# A two-helix minibinder against a BlaI/MecI/CopY family regulator

The site on this BlaI/MecI/CopY family transcriptional regulator from Flavobacteriales is mostly helical, with exposed aliphatic side chains and a tyrosine set among serines and charged residues. A binder has to cover the greasy surface without stranding the polar groups around it.

The structures here are computed, and every statement about binding is a prediction drawn from a modeled interface.

Target sequence: MKELTKAEEQVMHALWDIEMGFAKDIVERVEGNHAYNTILTVIRILVDKGFVEYEKFGKAFRYSPVYTKEEYSQFKIHSLKNGYFEGSYKKLVSFLIKRENLDLKDLEDMINEK

Starting binder: SAARLFRYLRRMLRRELREAQARAAGSGSTGEIREQIEDLRVAIGELSEALRELAARARRRAQ

Folding the sequences together gives this model.
């Protein structure tokens, strides 16, 4: 499973929320003001990366995710553990628990910056 | 919330632990598999303790 950019993750989250849909449905669900063609380009990249599959319905394509949100989340946590925590879930969990002692507002700001 | 994050993470690590235990049983135990199982057990325990502390904090606030 390959790493995704922030834009690619936003599209995947939209698609996981609707379970399947046409490009119009995905565009309407993605947060922010995004051009239709920009979203189409991201969808194409996700198809090429194997994260999105499609089926033709007349002139349009209906997209659906190949991986569940849970499968992707598991991949992300596994990658984080290996990249920053020396392959240890104990170290990852200890780090998250220690950061929980920060102000809840500060934690929300950190999450929302990304 | 922190509690939702910790419960979600604990659920995922419990799934990872079950998979590691199955590999150890099916293919025989190795040092690496045993270390992974221990690492997961410790991490899950720390999450459970953190969740108990959050619950205790909430009870004190309600008094």

The binder ends at residue 63, so every residue numbered 70 or above belongs to the target. Each candidate is built from the working design, the best so far, and compared with it.

## The surface around Y89, V93 and I97

The first candidate is F6L+L13Q+E46A+L47M. On binder helix 1, F6 lies against target L96 and I97, and L13 against Y89. On helix 2, E46 hydrogen-bonds to S94 and L47 touches V93. The combination is predicted to be strongly deleterious, and the model cannot place the binder reliably. A smaller side chain at 6 and an amide at 13 probably weaken the nonpolar cover.

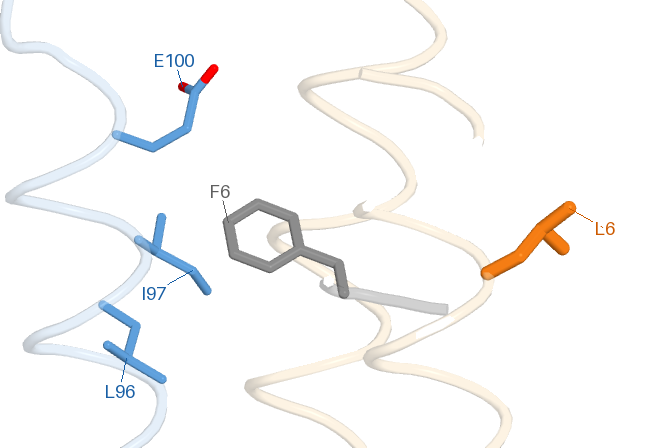
F6L overlaid on the starting pose by L96, I97 and E100, with the old side chain gray, the new one orange and target residues blue. The close-ups each come from a single predicted structure, whose polar contacts are dashed; the discussion ignores those that don't recur across predictions.

Next comes M12R+E16D+A43P+E46A. M12 spans target S73, Q74 and I77, E16 hydrogen-bonds to Q74, A43 sits against Y89 and V93, and E46 bonds to S94. Affinity is expected to fall sharply, and no dependable pose emerges. Proline is the obvious suspect, since it disrupts backbone hydrogen bonding within a helix.

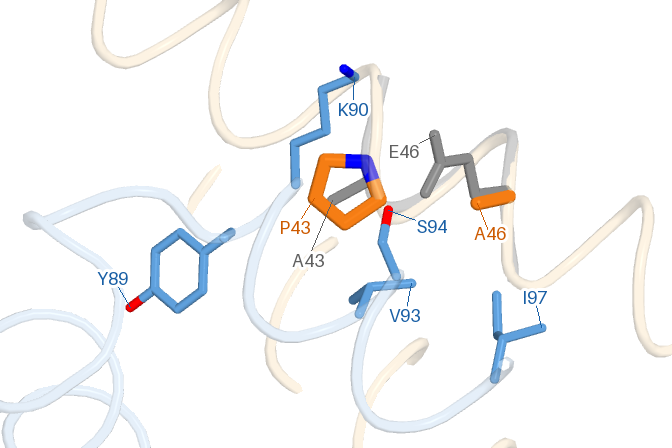
A43P+E46A overlaid on the starting pose near Y89, V93 and S94.

L13F+E46I+L47Q+R57Y alters the binder's contacts with Y89, S94 and V93, along with R57, which grazes target E100. It is predicted to bind much worse, with its placement uncertain. Glutamine at 47 may be a poor partner for the methyl groups of V93.

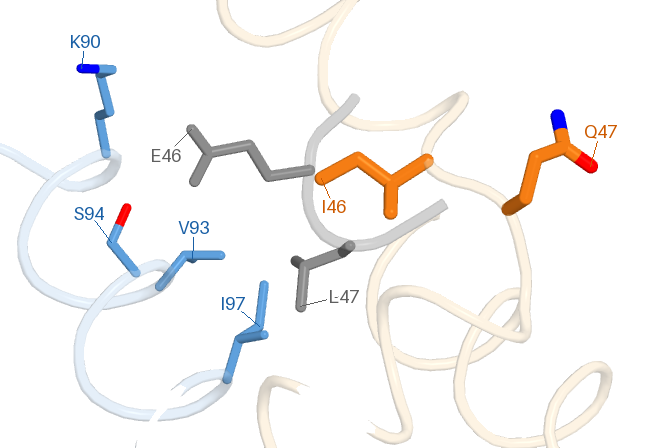
E46I+L47Q overlaid on the starting pose near V93, S94 and I97.

In L9Y+D39N+A50V+R57L, the original L9 touches target I77, A50 touches I97, and R57 skims E100. D39 hydrogen-bonds to S88 and the backbone of Y89 and K90. These mutations are predicted to destabilize the complex severely, leaving no trustworthy pose. Crowding at 9 or 50 could be responsible, as could the lost charge at 39.

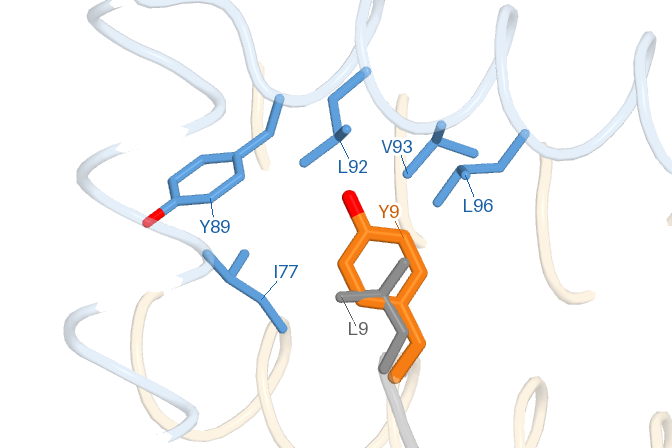
L9Y overlaid on the starting pose among I77, L92, V93 and L96.

## The E70–I77 helix and the S88 loop

Y8W+E46L replaces two hydrogen-bonding residues, Y8 at target S73 and E46 at S94. The pair is predicted to be beneficial and becomes the working design. W8 hydrogen-bonds to E70 and lies across E70, S73 and I77, while L46 meets V93 and binder L5 gains L104. The indole offers a broader face while keeping a donor, and leucine suits an aliphatic neighbor. Either or both may explain the gain.

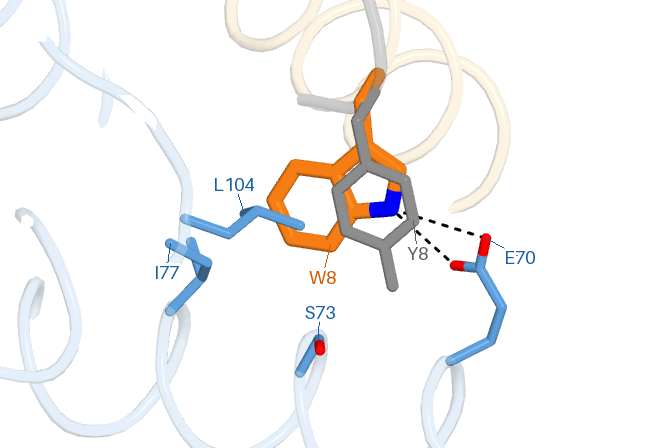
Y8W with target E70, S73, I77 and L104.

F6M+L9W+E16M+D39H follows. F6 rests on L96 and I97, L9 lightly contacts I77 and its neighbors, E16 now hydrogen-bonds to Y89, and D39 holds the S88 region. A large loss of affinity is expected, and the binder finds no clear position. Target Y89 starts a helix, where free backbone NH groups welcome a carboxylate, so histidine is probably a poor substitute.

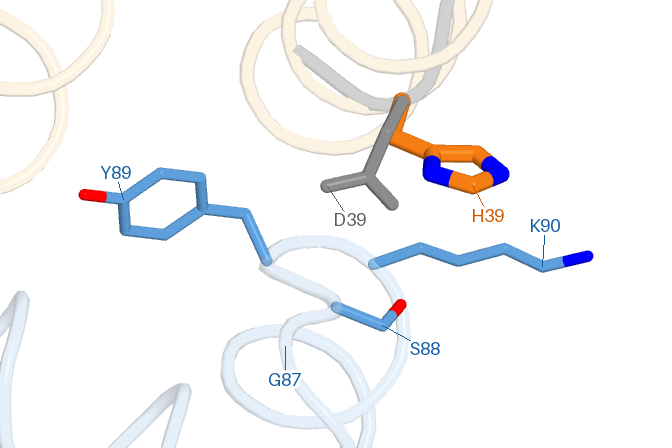
D39H overlaid on the working pose beside G87, S88, Y89 and K90.

In M12Y+V42S+G45Q+S48T, the outgoing M12 touches target Q74 and I77, V42 touches K90, and G45 and S48 have no lasting partner. This candidate is predicted to bind better and is carried forward. Y12 keeps the methionine's contacts and reaches Y89 with a hydrogen bond, while binder E16 loses its hold there. S42 still meets K90, and Q45 and T48 make no consistent contact. The ring's reach may help, but so may replacing a helical glycine.

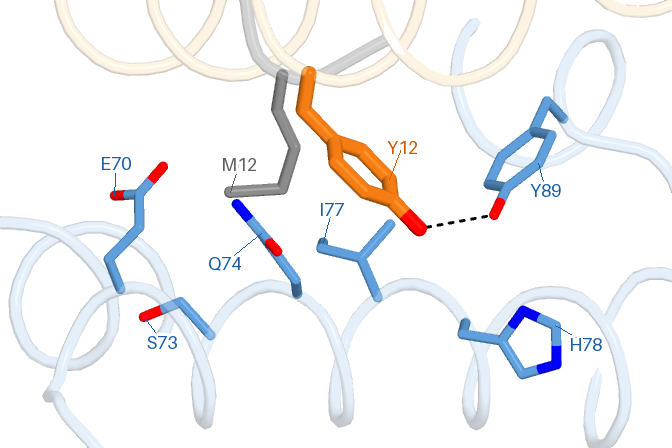
M12Y with target residues including Q74, I77 and Y89.

## The L104–I111 helix and the central surface

L5F+E16L+L40N+E49A changes both binder helices. L5 lies against target L104, L107 and I111, E16 brushes Y89, L40 rests on Y89, and E49 has no stable contact. The set is expected to enhance affinity and becomes the working design.

Now L16 covers Y89, while N40 only grazes it and Y12 and D39 lose their packing against it. F5 makes slight contact with I77 and L96. Helix 2 takes over its former patch: A49 meets L107 and I111, Q45 reaches I111, and L46 adds K90 and I97. Removing the glutamate at 49 plausibly lets this nonpolar surface approach, though no mutation is tested alone.

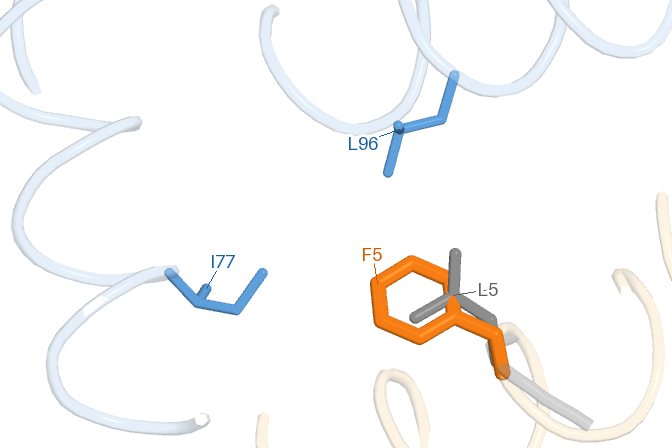
L5F near I77 and L96, with the old binder overlaid on the new pose.

L13A+A43V+L46I+A50N acts on the center. L13 touches Y89, A43 touches Y89 and V93, A50 faces I97, and L46 now bridges K90, I97, L104 and I111. The prediction is strongly deleterious, with no reliable arrangement of the chains. Branching near the backbone at 43 and 46 may spoil a close fit, while alanine at 13 offers less cover.

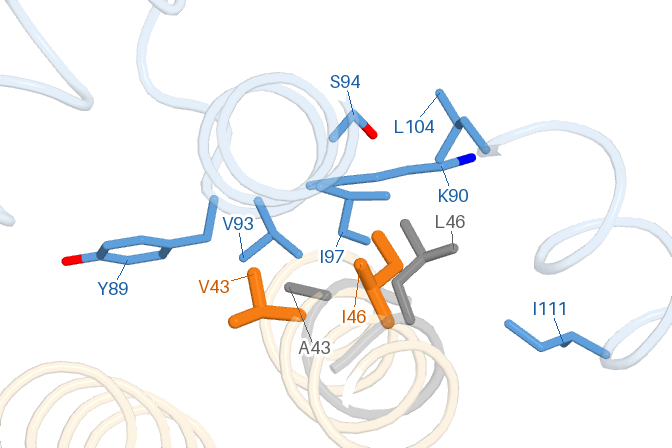
L46I+A43V overlaid on the working pose near Y89, V93, I97 and I111.

F5T+L13M+D39S+A49G takes in F5's light contact with I77 and L96, L13 at Y89, D39 at the S88 loop, and A49 at L107 and I111. The complex is predicted to be greatly destabilized, and the pose is unresolved. Serine lacks aspartate's charge, and glycine both removes a contacting methyl and loosens a helix, so either could contribute.

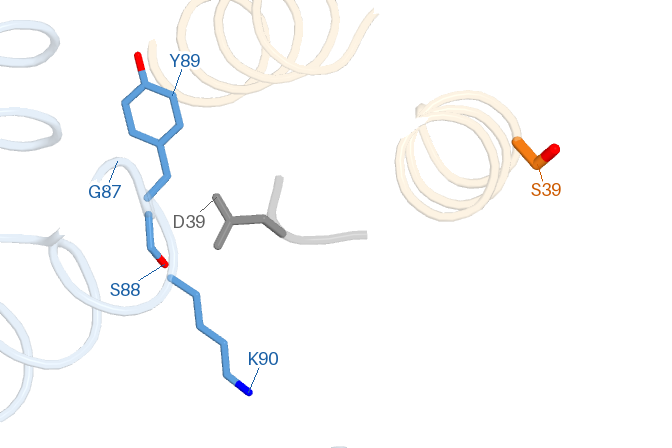
D39S overlaid on the working pose beside S88, Y89 and K90.

## Helix 2 and the N101 loop

L46V+R57Y changes the bridging leucine and an arginine that now hydrogen-bonds to the backbone of target N101. It is predicted to bind far worse. The binder shifts, V46 reaches only V93 and I97, and Y57 finds no steady partner. Binder F5 gains L96, but Q45 and A49 lose the L107/I111 patch. Valine may be too short to tie these surfaces together, although the lost N101 bond could also matter.

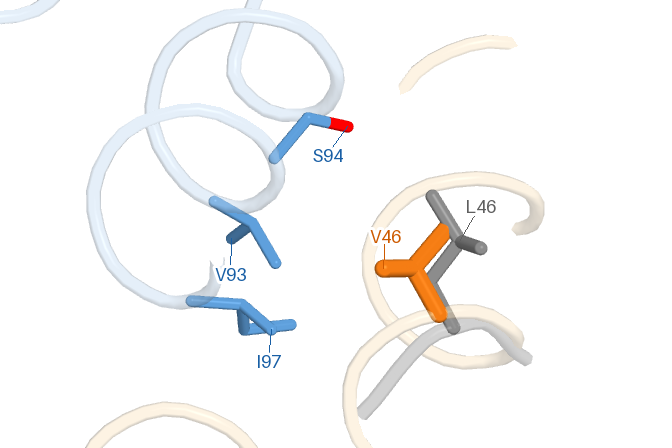
L46V near V93, S94 and I97, with the old binder overlaid on the new pose.

L47Y+R57K replaces the leucine at target V93 and the same arginine at N101. Again, affinity is expected to drop steeply. In a shifted pose, Y47 touches V93 and I97, and K57 holds no consistent contact. Binder A3 and F5 gain contacts, but L9 leaves I77, A43 leaves V93 and Q45 leaves I111. The ring may wedge the surfaces apart, and positive charge alone apparently does not secure the N101 bond.

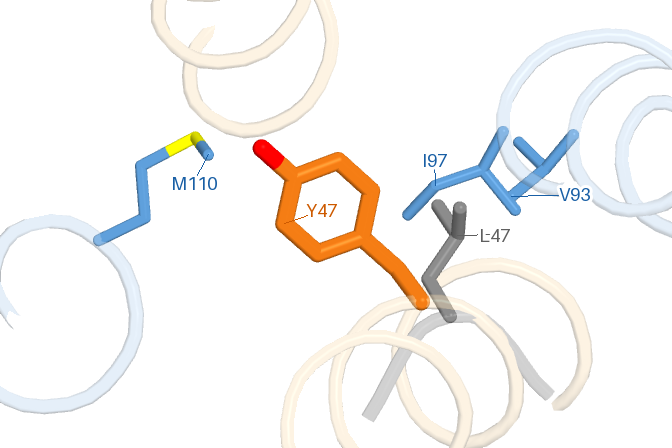
L47Y near V93, I97 and M110, with the old binder overlaid on the new pose.

L13F+L46N+L47M+A49K involves L13 at Y89, the bridging L46, L47 at V93, and A49 at L107 and I111. These mutations are predicted to be highly deleterious, and the model settles on no credible pose. An amide at 46 and a charge at 49 are probably costly to bury against aliphatic side chains.

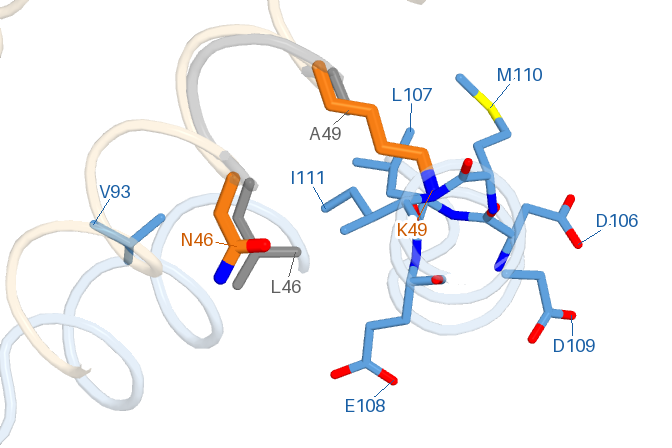
L46N+A49K overlaid on the working pose near V93, L107 and I111.

## Across both binder helices

In F5Y+D39W+A43Q+L46Q, the original residues skim I77 and L96, bond to the S88 loop, abut Y89 and V93, and bridge K90 to I111, respectively. Much worse binding is predicted, without a well-defined pose. Tryptophan cannot accept hydrogen bonds as aspartate does, and the glutamines likely bring unsatisfied polar groups into the center.

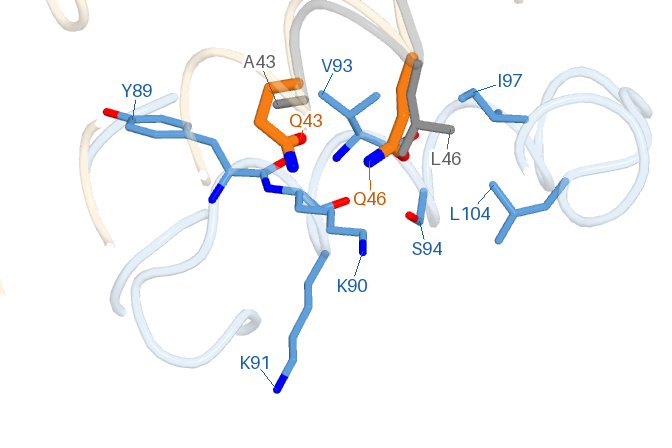
L46Q+A43Q overlaid on the working pose near Y89, K90, V93 and I97.

F5V+L9K+A50P+L54A changes F5 and L9 near target I77, A50 at I97, and L54 at L102. The candidate is expected to reduce affinity greatly, and its placement is unreliable. A buried lysine and a mid-helix proline are each plausible causes.

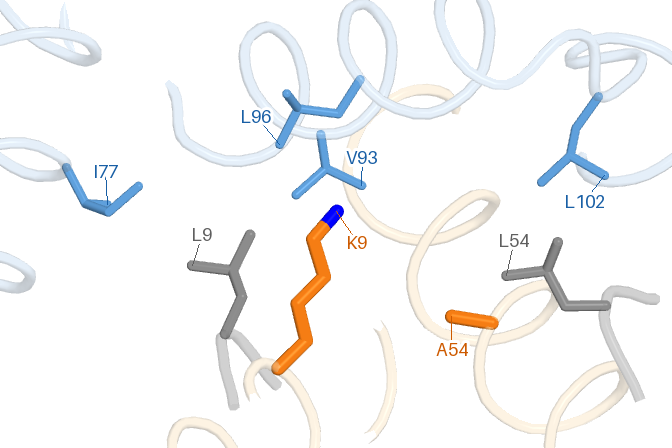
L9K+L54A overlaid on the working pose near I77, V93, L96 and L102.

F5H+W8F+Y12Q+S42V alters the lightly engaged F5, W8 along E70 to I77, Y12 on Q74 and I77, and S42 at K90. It is predicted to destabilize the complex markedly, with no convincing pose. Valine at 42 was tolerated earlier, so suspicion falls more on helix 1, where phenylalanine cannot donate to E70 and glutamine offers no ring.

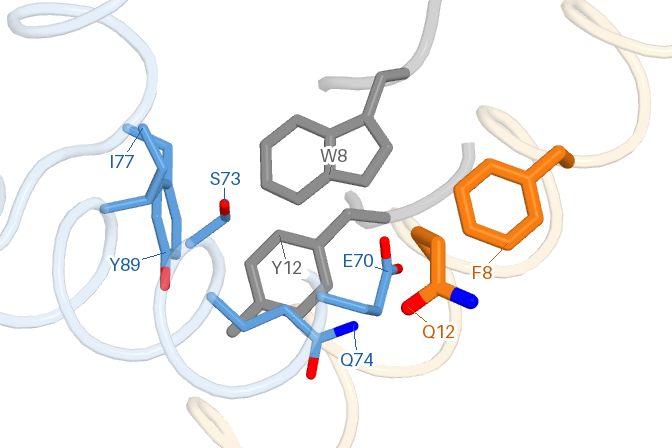
Y12Q+W8F overlaid on the working pose near E70, Q74 and I77.

## What the target wants

The best design combines Y8W+E46L, M12Y+V42S+G45Q+S48T and L5F+E16L+L40N+E49A. It is predicted to bind far better than the start, with a confidently modeled interface.

Final binder: SAARFFRWLRRYLRRLLREAQARAAGSGSTGEIREQIEDNRSAIQLLTAALRELAARARRRAQ

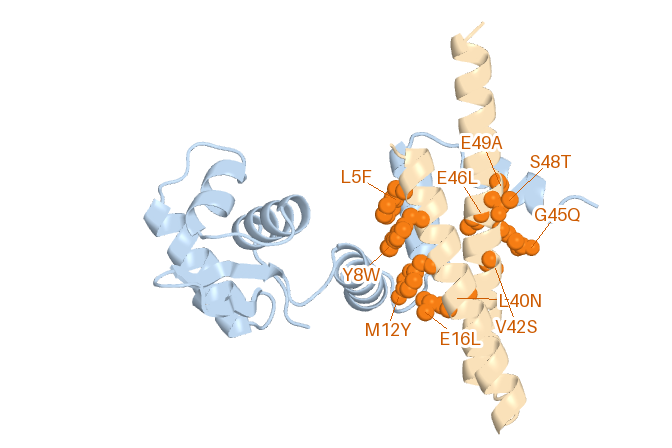
The final complex, with the target pale blue, the binder pale orange and side chains that differ from the start as orange spheres.

Because mutations always come in groups, preferences at single positions are inferences. On binder helix 1, the predictions favor broad aromatics at 8 and 12 over target Q74 and I77, with a donor at 8 for E70. They also favor phenylalanine at 6 against L96, and leucines at 9 for I77 and at 13 and 16 for Y89.

On helix 2, they favor leucines at 46, 47 and 54 against the target's aliphatic surface, and alanines at 43, 49 and 50 where the helices approach closely. Aspartate at 39 and arginine at 57 supply hydrogen bonds to the target backbone at either end. They disfavor replacing those anchors, putting proline in helix 2, enlarging the alanines, and bringing polar or charged groups into the nonpolar center.